Q: A loop tyrosine of the target, 3-hydroxyacyl-CoA dehydrogenase, meets two helices of this 87-residue minibinder. How should I read changes around that site?

Target: MKLANKIALITGGGRGIGRAIAFAFAREGAKLVVAARTTEQVEKVAEEIKAECDVEALPASCDVSDREAVERLFQILGKEFGRGVDILVNNAGIAESAPLVKTDDELWNRHLAINLTGTFYCTRAALPAMLERGWGRIINVASIAGKTGAPYIAAYSASKHGVLGLTRSVALEVATKGITVNAICPGYVETDMTTRAIESITAKTGKSEAEAIAAISRMSAQNRLITPEEIASVALLLASEDGRGITGQAINVDGGSLLF

Starting binder: MSKIRRKLLEEKDELSPQEFQDTFDEYILEIFEDDEEEAERDGDEDGYKPFSEATFLVAMVVYNSPEYFTSEQLNSFFDDLEDATRR

The two are predicted to dock like this:
């Protein structure tokens, strides 16, 4: 098992990409902490992991934009496991949009606070134990919007660009310390969000589900959506010993949507 | 129906891809502006609701591939966009 005896914290672990990463790590022997603001989702995921993978799995309620909540979470984890986490996956985030001239301060600040500052808070909290052990993995789920943009997503794109900057800087700071820091940049992924988009198209157009999927899928060179499991496979590589030579990177998993 | 919305519906096959995108941008701004004005008259603090990630994805499909939809289908979708900004 590639992650035997590792302790992994996954923010936004209650659904979508975060859930898929949690399962992939658990199947490889990791003990999981799945965190989100909403307790019910992470409690369900933790129970499913215990049942399917026979590993320890803890749910945690945490708003990553709240510095004190993050500090309390890491104190609790230190008591529970007797040490800090080995693997941190920063996946909690939001994605809302509006034209730039209609992007008010609340929308802007909320994206920065959750997507960027929350990543910073968890990274800062995790690093001391990783440095003490001389081993760690930090994996930031960013987006191809962290490298490029689209209309109406200025706050989201800025926050994800910031995550890539943070990734690079921390990676270099800890490069000789047995710690790697990387980002994954998903394109369009099969999640509840894309399901709702497909349902909207079929309901309004009468097109089949397959045709609606095709319309969305044309935005990548592979003409398909990426699965959460494909993101999780890259996260697993980065978390494992085989990933030890990969640091400071922003790895696209996007079906060829972006070539840099 | 606004003039911009009508242009998108009636001229979609005659507009270049860039002209469609420019006109679509104008339309999106218009519906956010209209909701903001309505909320001010009603005393609301915020005149619009930002698009969800799902609504954004559908909007980008229309933005990049309007030929995938008939004008009737676009008309129904524009109703949804206007509803999505309302609150």
């Amino acid at each position: 098992m590639k992650l035997a005896n590792k302790i992994a914290l996954i923010t936004g672990g209650g659904r979508g990409i975060g859930r898929a990463i949690a399962f992939a790590f658990a199947r490889e022997g990791a003990k999981l902490v799945v965190a989100a603001r909403t307790t019910e989702q992470v409690e369900k995921v933790a129970e499913e992991i215990k049942a399917e993978c026979d590993v320890e799995a803890l749910p945690a309620s945490c708003d990553v934009s709240d510095r004190e909540a993050v500090e309390r979470l890491f104190q609790i984890l230190g008591k529970e496991f007797g040490r800090g986490v080995d693997i941190l996956v920063n996946n909690a985030g939001i994605a809302e949009s509006a034209p730039l001239v209609k992007t008010d301060d609340e929308l802007w600040n909320r994206h920065l606070a959750i997507n960027l500052t929350g990543t910073f808070y968890c990274t800062r909290a995790a690093l001391p134990a990783m440095l003490e052990r001389g081993w760690g993995r930090i994996i930031n789920v960013a987006s191809i919007a962290g490298k490029t943009g689209a209309p109406y997503i200025a706050a989201y794109s800025a926050s994800k660009h910031g995550v890539l900057g943070l990734t690079r800087s921390v990676a270099l700071e800890v490069a000789t310390k047995g710690i790697t820091v990387n980002a994954i940049c998903p394109g369009y992924v099969e999640t509840d969000m894309t399901t709702r988009a497909i349902e909207s198209i079929t309901a309004k157009t009468g097109k089949s589900e397959a045709e609606a999927i095709a319309a969305i899928s044309r935005m990548s060179a592979q003409n398909r959506l990426i699965t959460p499991e494909e993101i999780a496979s890259v996260a697993l590589l980065l978390a494992s010993e085989d990933g030890r030579g990969i640091t400071g990177q922003a790895i696209n998993v996007d079906g060829g949507s972006l070539l840099f | 129906m606004s003039k911009i919305r009508r242009k998108l519906l009636e001229e979609k096959d005659e507009l270049s891809p860039q002209e469609f995108q420019d006109t679509f941008d104008e339309y999106i701004l218009e519906i956010f502006e209209d909701d903001e004005e309505e909320a001010e008259r009603d005393g609301d603090e915020d005149g619009y609701k930002p698009f969800s990630e799902a609504t954004f994805l559908v909007a980008m499909v229309v933005y990049n591939s309007p030929e995938y939809f008939t004008s009737e289908q676009l008309n129904s979708f524009f109703d949804d966009l206007e509803d999505a900004t309302r609150r």

A: As predictions: however plausible, the structures and binding effects are computed, not measured.

Q: The first round combines p.Glu53Ala and p.Phe56Trp in binder helix 3 with p.Ser65Trp in a loop. On the target, Glu53 touches Ala95 and Met193; Phe56 meets Ser97, Ile153 and that tyrosine, Tyr152; Ser65 grazes Arg218. Does the set weaken or strengthen binding?

A: It strengthens predicted binding and is carried forward. Trp56 adds target Ala150, Tyr188 and a hydrogen bond to the Pro151 backbone. Trp65 lies against target Arg218 and Met219, while Ala53 keeps Met193. The larger rings probably bury more surface, though no single replacement can take the credit.

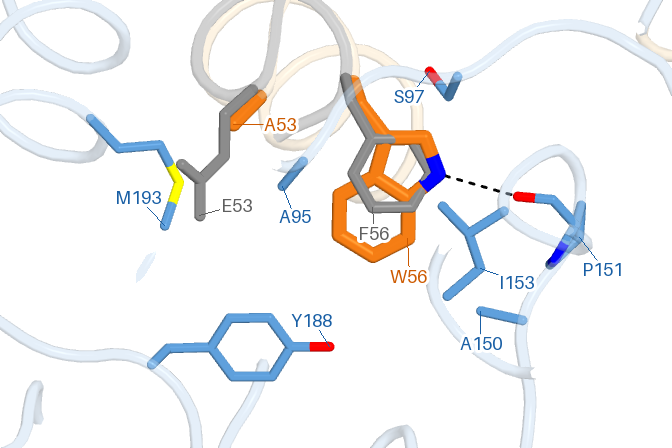
Binder p.Phe56Trp and p.Glu53Ala, old side chains gray and new ones orange, with target residues including Pro151, Tyr188 and Met193 in blue. The close-ups each come from a single predicted structure, whose polar contacts are dashed; the text counts only contacts that most of the models share.

Q: In binder helix 2, Phe24 grazes target Tyr152, Asp25 hydrogen-bonds to it, and Glu36 forms a salt bridge with target Lys102. Quick check on p.Phe24Ser, p.Asp25Leu and p.Glu36Gln: gain, loss, or wash?

A: A large predicted loss. Leu25 touches target Pro151 and Tyr152 without the hydrogen bond, Gln36 hardly reaches Lys102, and Ser24 stays marginal. Losing the polar pairings may contribute.

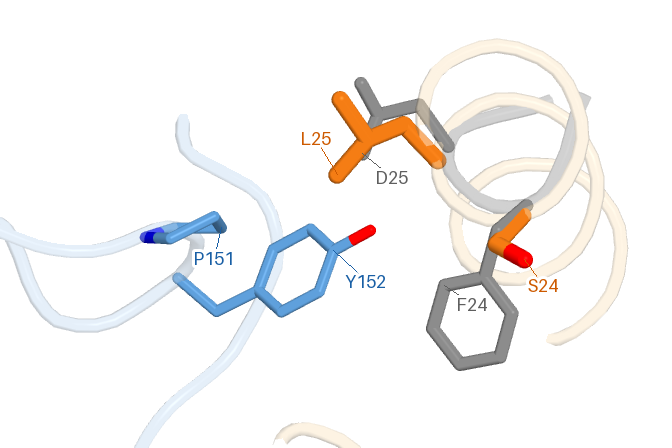
Binder p.Asp25Leu and p.Phe24Ser beside target Pro151 and Tyr152.

Q: Binder loop residue Phe51 bonds backbone to backbone with target Ser97. If we swap in p.Phe51Met, does the binder hold on any differently?

A: Not really; the prediction is about the same. Met51 keeps that bond and adds contact with target Ser97 and Tyr152, to no evident benefit. Phe51 stays.

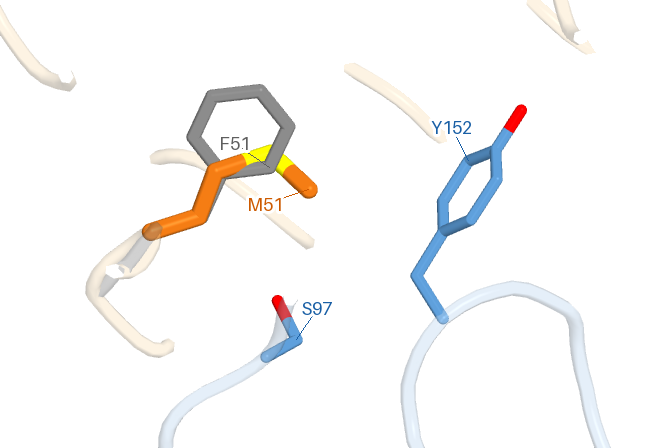
Binder p.Phe51Met with target Ser97 and Tyr152.

Q: Which better describes p.Phe51Tyr, at that same backbone contact: a stronger binder than the best design so far, or a weaker one?

A: A far weaker one, as modelled. The Ser97 bond survives, but binder Tyr48 loses its hydrogen bonds to the target backbone at Lys102 and Asp104. The added hydroxyl may unsettle the binder's loop.

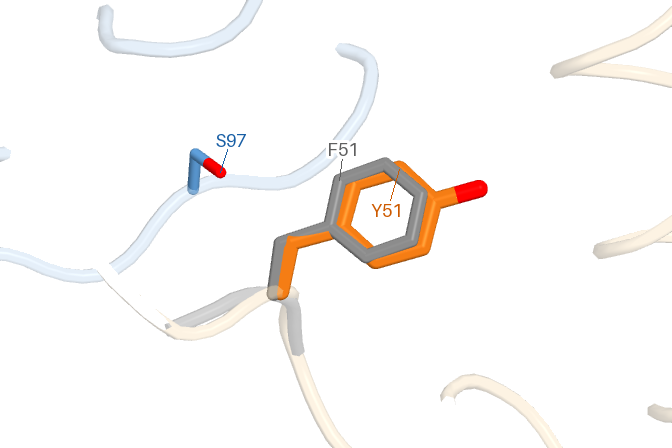
Binder p.Phe51Tyr next to target Ser97.

Q: Binder Phe24 only brushes target Tyr152. Does p.Phe24Ser alone improve recognition?

A: No, predicted recognition worsens. Ser24 also just brushes Tyr152, but binder Trp56 loses its contact with that ring. Phe24 may therefore brace the interface from behind.

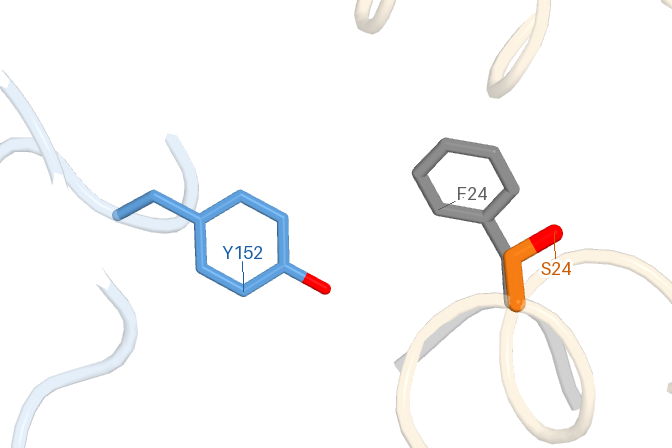
Binder p.Phe24Ser near target Tyr152.

Q: Binder loop residue Tyr68 touches target Ala215 and Arg218, hydrogen-bonding to Arg218 and, through its own backbone, to Lys207. Is p.Tyr68Glu favourable or unfavourable?

A: Neither; it looks neutral in the prediction and is not kept. Glu68 retains the backbone bond, and both it and binder Glu67 form salt bridges with Arg218, perhaps offsetting the lost ring.

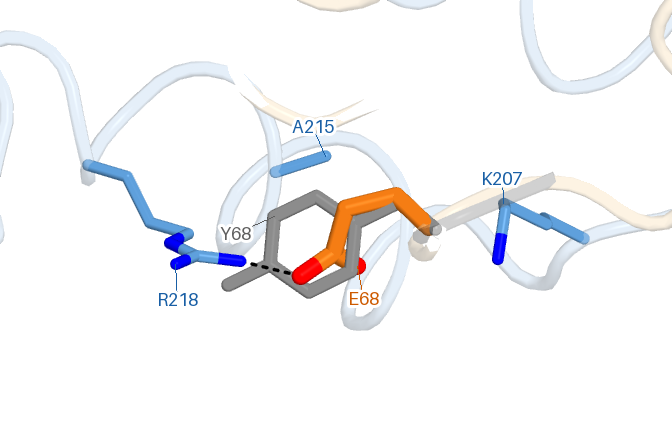
Binder p.Tyr68Glu with target Lys207, Ala215 and Arg218.

Q: Pro50, in a binder loop, rests against target Glu96 and Leu107. Does p.Pro50Glu weaken or strengthen binding?

A: It weakens predicted binding. Glu50 pairs with target Arg110 but sits near the like charges of Glu96 and Glu106, and binder Tyr48 loses hold of target Lys102 and Asp104. Repulsion and the loss of proline's rigidity are both plausible causes.

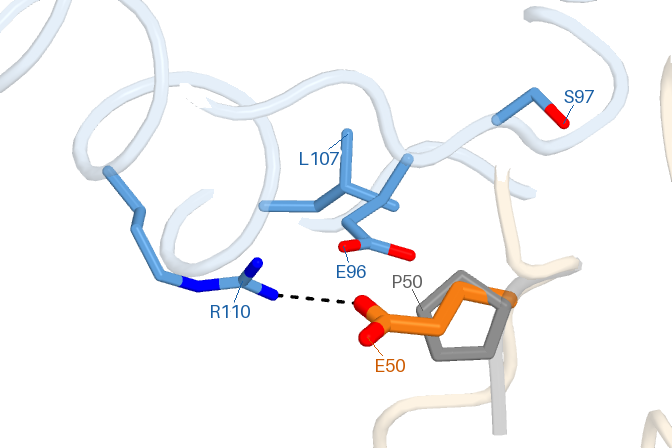
Binder p.Pro50Glu among target Glu96, Leu107 and Arg110.

Q: Asp35, in binder helix 2, makes no lasting target contact. Is p.Asp35Ala a gain, a loss, or a wash?

A: A predicted gain, and it joins the best design so far. Ala35 makes no lasting contact either. Binder Leu29 shifts from target Pro99 to Lys102, and binder Tyr48 loses its bond to target Asp104, which hardly explains the gain. Alanine may stabilize the helix.

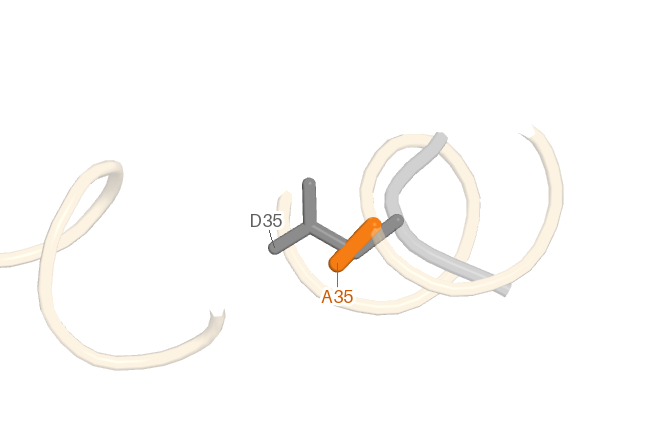
Binder p.Asp35Ala, with no target residue close enough to draw.

Q: Binder Asn64, in helix 3, grazes target Met219; Asp80, in helix 4, forms a salt bridge with target Lys204. With p.Asn64Met and p.Asp80His, does the binder hold on differently?

A: Not really, by prediction, so neither is kept. Met64 has no settled contact, and His80 touches Lys204 without the bridge. Binder Tyr48 picks up target Ala98 and regains its Asp104 bond, possibly compensating.

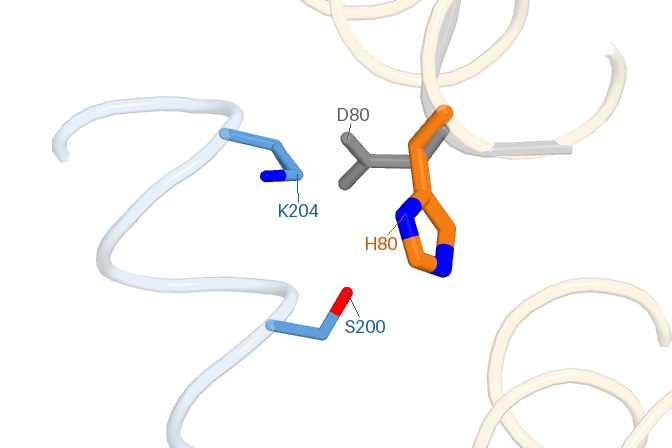
Binder p.Asp80His beside target Ser200 and Lys204.

Q: Binder Trp56 nestles among target Ser97, Ala150 to Ile153, and Tyr188. Binder Tyr68 now contacts target Lys207, Ala215 and the Glu211 backbone. Do p.Trp56Leu and p.Tyr68Ala make a stronger binder or a weaker one?

A: A weaker one, as computed. Leu56 reaches only target Tyr152, Ala68 keeps only its backbone bond, and binder Met60 loses target Pro151. An underfilled pocket is a likely contributor, but this round cannot separate the replacements.

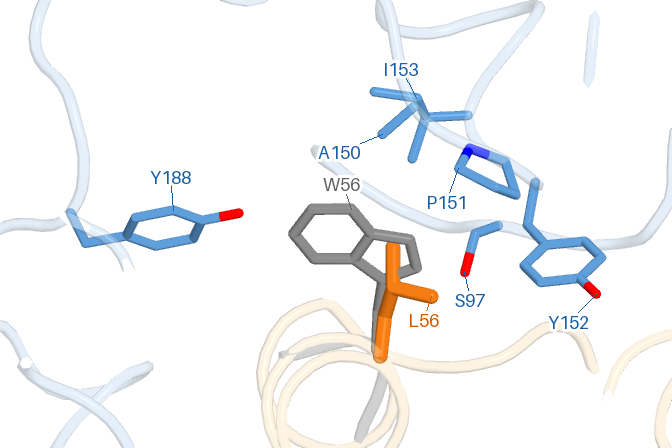
Binder p.Trp56Leu among target Ser97, Tyr152, Ile153 and Tyr188.

Q: Val61, in binder helix 3, sits against target Ala215 and Ile216. Gln73, in helix 4, touches target Thr205 and bonds to its backbone. Do p.Val61Tyr and p.Gln73His improve recognition?

A: No, predicted recognition worsens greatly. The binder cannot be placed reliably, so its new contacts are unknown. Tyrosine may be too bulky for valine's space, although His73 could also be responsible.

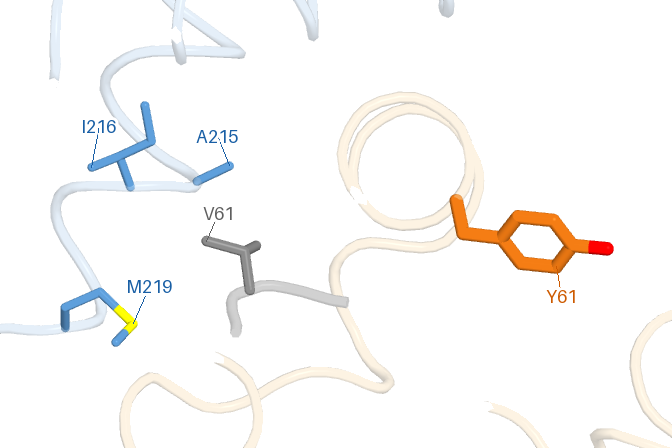
Binder p.Val61Tyr, laid onto the earlier design's pose, with target Ala215, Ile216 and Met219.

Q: Ser76, in binder helix 4, leans on target Lys204. Is p.Ser76Gly favourable or unfavourable?

A: Neither; it is predicted to be neutral, and Ser76 stays. Gly76 scarcely reaches Lys204, suggesting that this small contact matters little.

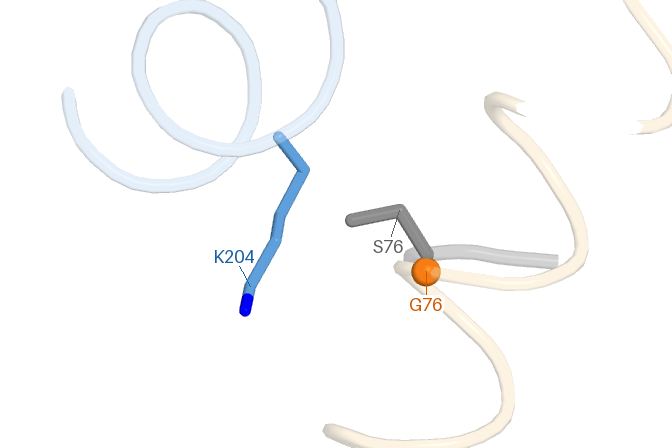
Binder p.Ser76Gly next to target Lys204.

Q: Binder Tyr68 still meets target Lys207, Glu211 and Ala215, while Phe77 in helix 4 has no regular target partner. Do p.Tyr68Leu and p.Phe77Leu weaken or strengthen binding?

A: They strengthen predicted binding, and both are carried forward. Leu68 keeps the backbone bond to Lys207 and lies against target Ala215 and Arg218. Leu77 reaches target Lys204 and Thr205, and binder Asp80 gains a hydrogen bond to target Ser200. The smaller side chains may together let helix 4 settle closer.

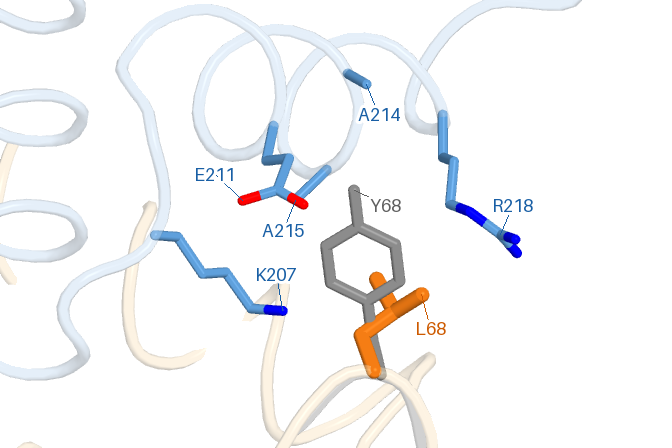
Binder p.Tyr68Leu with target Lys207, Glu211, Ala215 and Arg218.

Q: Leu57, in binder helix 3, contacts target Tyr188, Thr194, Ala197, Ile216 and Met219. Binder Phe51 and Ser76 bond to the target backbone at Ser97 and Lys204, respectively. Quick check on p.Phe51Met, p.Leu57Met and p.Ser76Glu: gain, loss, or wash?

A: A predicted wash, so none is kept. On the target, Met57 trades Met219 for Met193, Met51 adds contact with Ser97 and Tyr152, and Glu76 touches Lys204 without the bond. Methionine probably fills the greasy pocket much as leucine does.

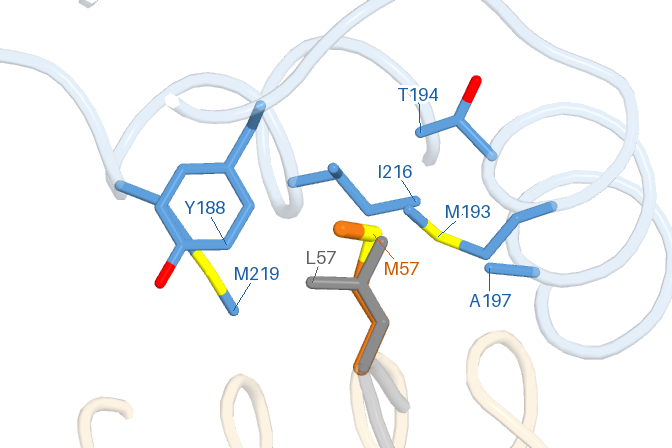
Binder p.Leu57Met among target Tyr188, Met193, Ile216 and Met219.

Q: In binder helix 2, Phe32 covers target Ala98, Pro99 and Lys102, and Glu33 touches Lys102. Binder loop residue Glu67 skims target Arg218. With p.Phe32Tyr, p.Glu33Phe and p.Glu67His, is the hold any different?

A: Not really; the expected hold is similar, and none is adopted. Tyr32 adds a bond to the target's Ser97 backbone, Phe33 adds target Val101, and His67 remains peripheral. Binder Leu29 loses Lys102, so the changes may cancel.

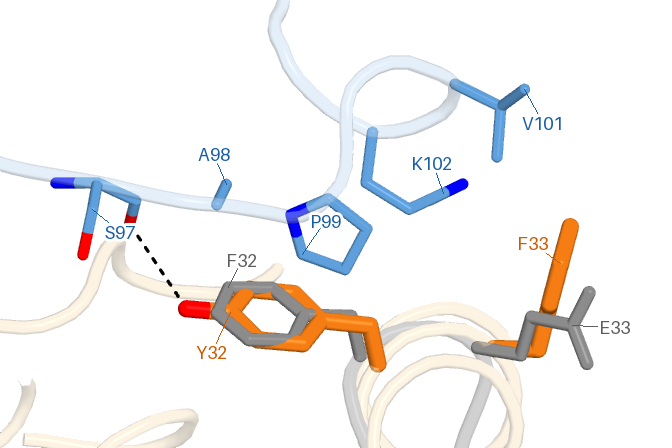
Binder p.Phe32Tyr and p.Glu33Phe with target Ser97, Pro99, Val101 and Lys102.

Q: Binder Asp80 now has both its hydrogen bond to target Ser200 and its salt bridge with Lys204. Does p.Asp80Gln give a stronger binder or a weaker one?

A: Neither; it is predicted to bind equivalently, and Asp80 stays. Gln80 keeps the Ser200 bond and still touches Lys204, while binder Tyr48 gains target Ala98. The charge seems dispensable.

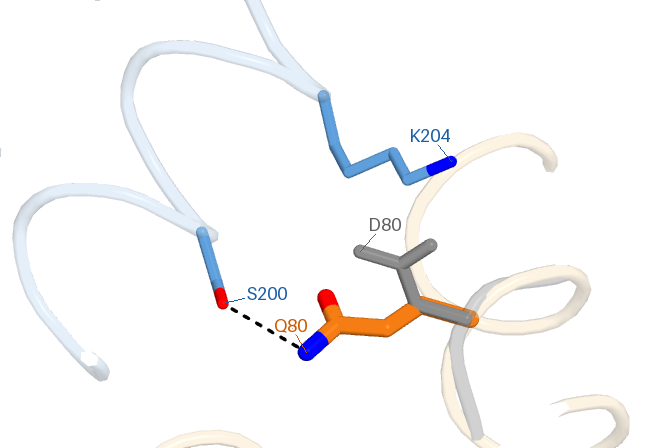
Binder p.Asp80Gln beside target Ser200 and Lys204.

Q: Which design ranks best overall?

A: The one carrying p.Asp35Ala, p.Glu53Ala, p.Phe56Trp, p.Ser65Trp, p.Tyr68Leu and p.Phe77Leu. Its predicted binding is far better than the starting binder's, and its interface is modelled with confidence.

Its sequence: MSKIRRKLLEEKDELSPQEFQDTFDEYILEIFEDAEEEAERDGDEDGYKPFSAATWLVAMVVYNWPELFTSEQLNSLFDDLEDATRR

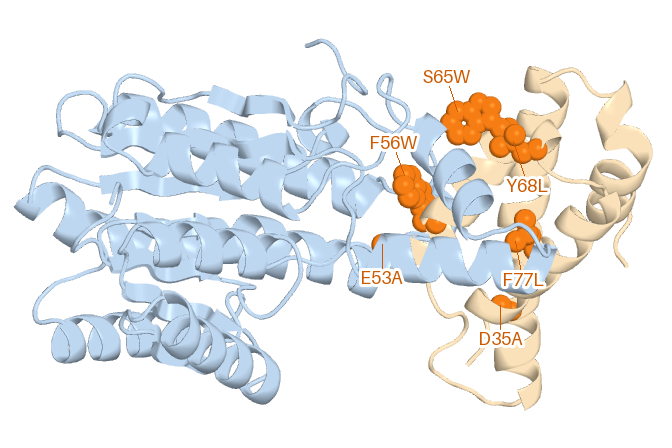
The whole final complex, target pale blue and binder pale orange, with side chains that differ from the start as orange spheres.

Q: What does this target want from a binder?

A: The predictions favour a hydrophobic face along binder helix 3: a large aromatic at 56 by target Tyr152 and Tyr188, leucine or methionine at 57, and compact valine at 61. Around it, they favour binder Ala53, Trp65, Leu68 and Leu77. All that evidence comes from combined replacements, whereas single ones support binder Phe24, Ala35 and Pro50, possibly for holding the binder's shape.

They also favour keeping binder Asp25 paired with target Tyr152, and binder Glu36 and Tyr48 with target Lys102. Binder positions 76 and 80 look tolerant. They argue against serine at 24, glutamate at 50 and tyrosine at 51 and, less certainly, against shrinking 56 or enlarging 61.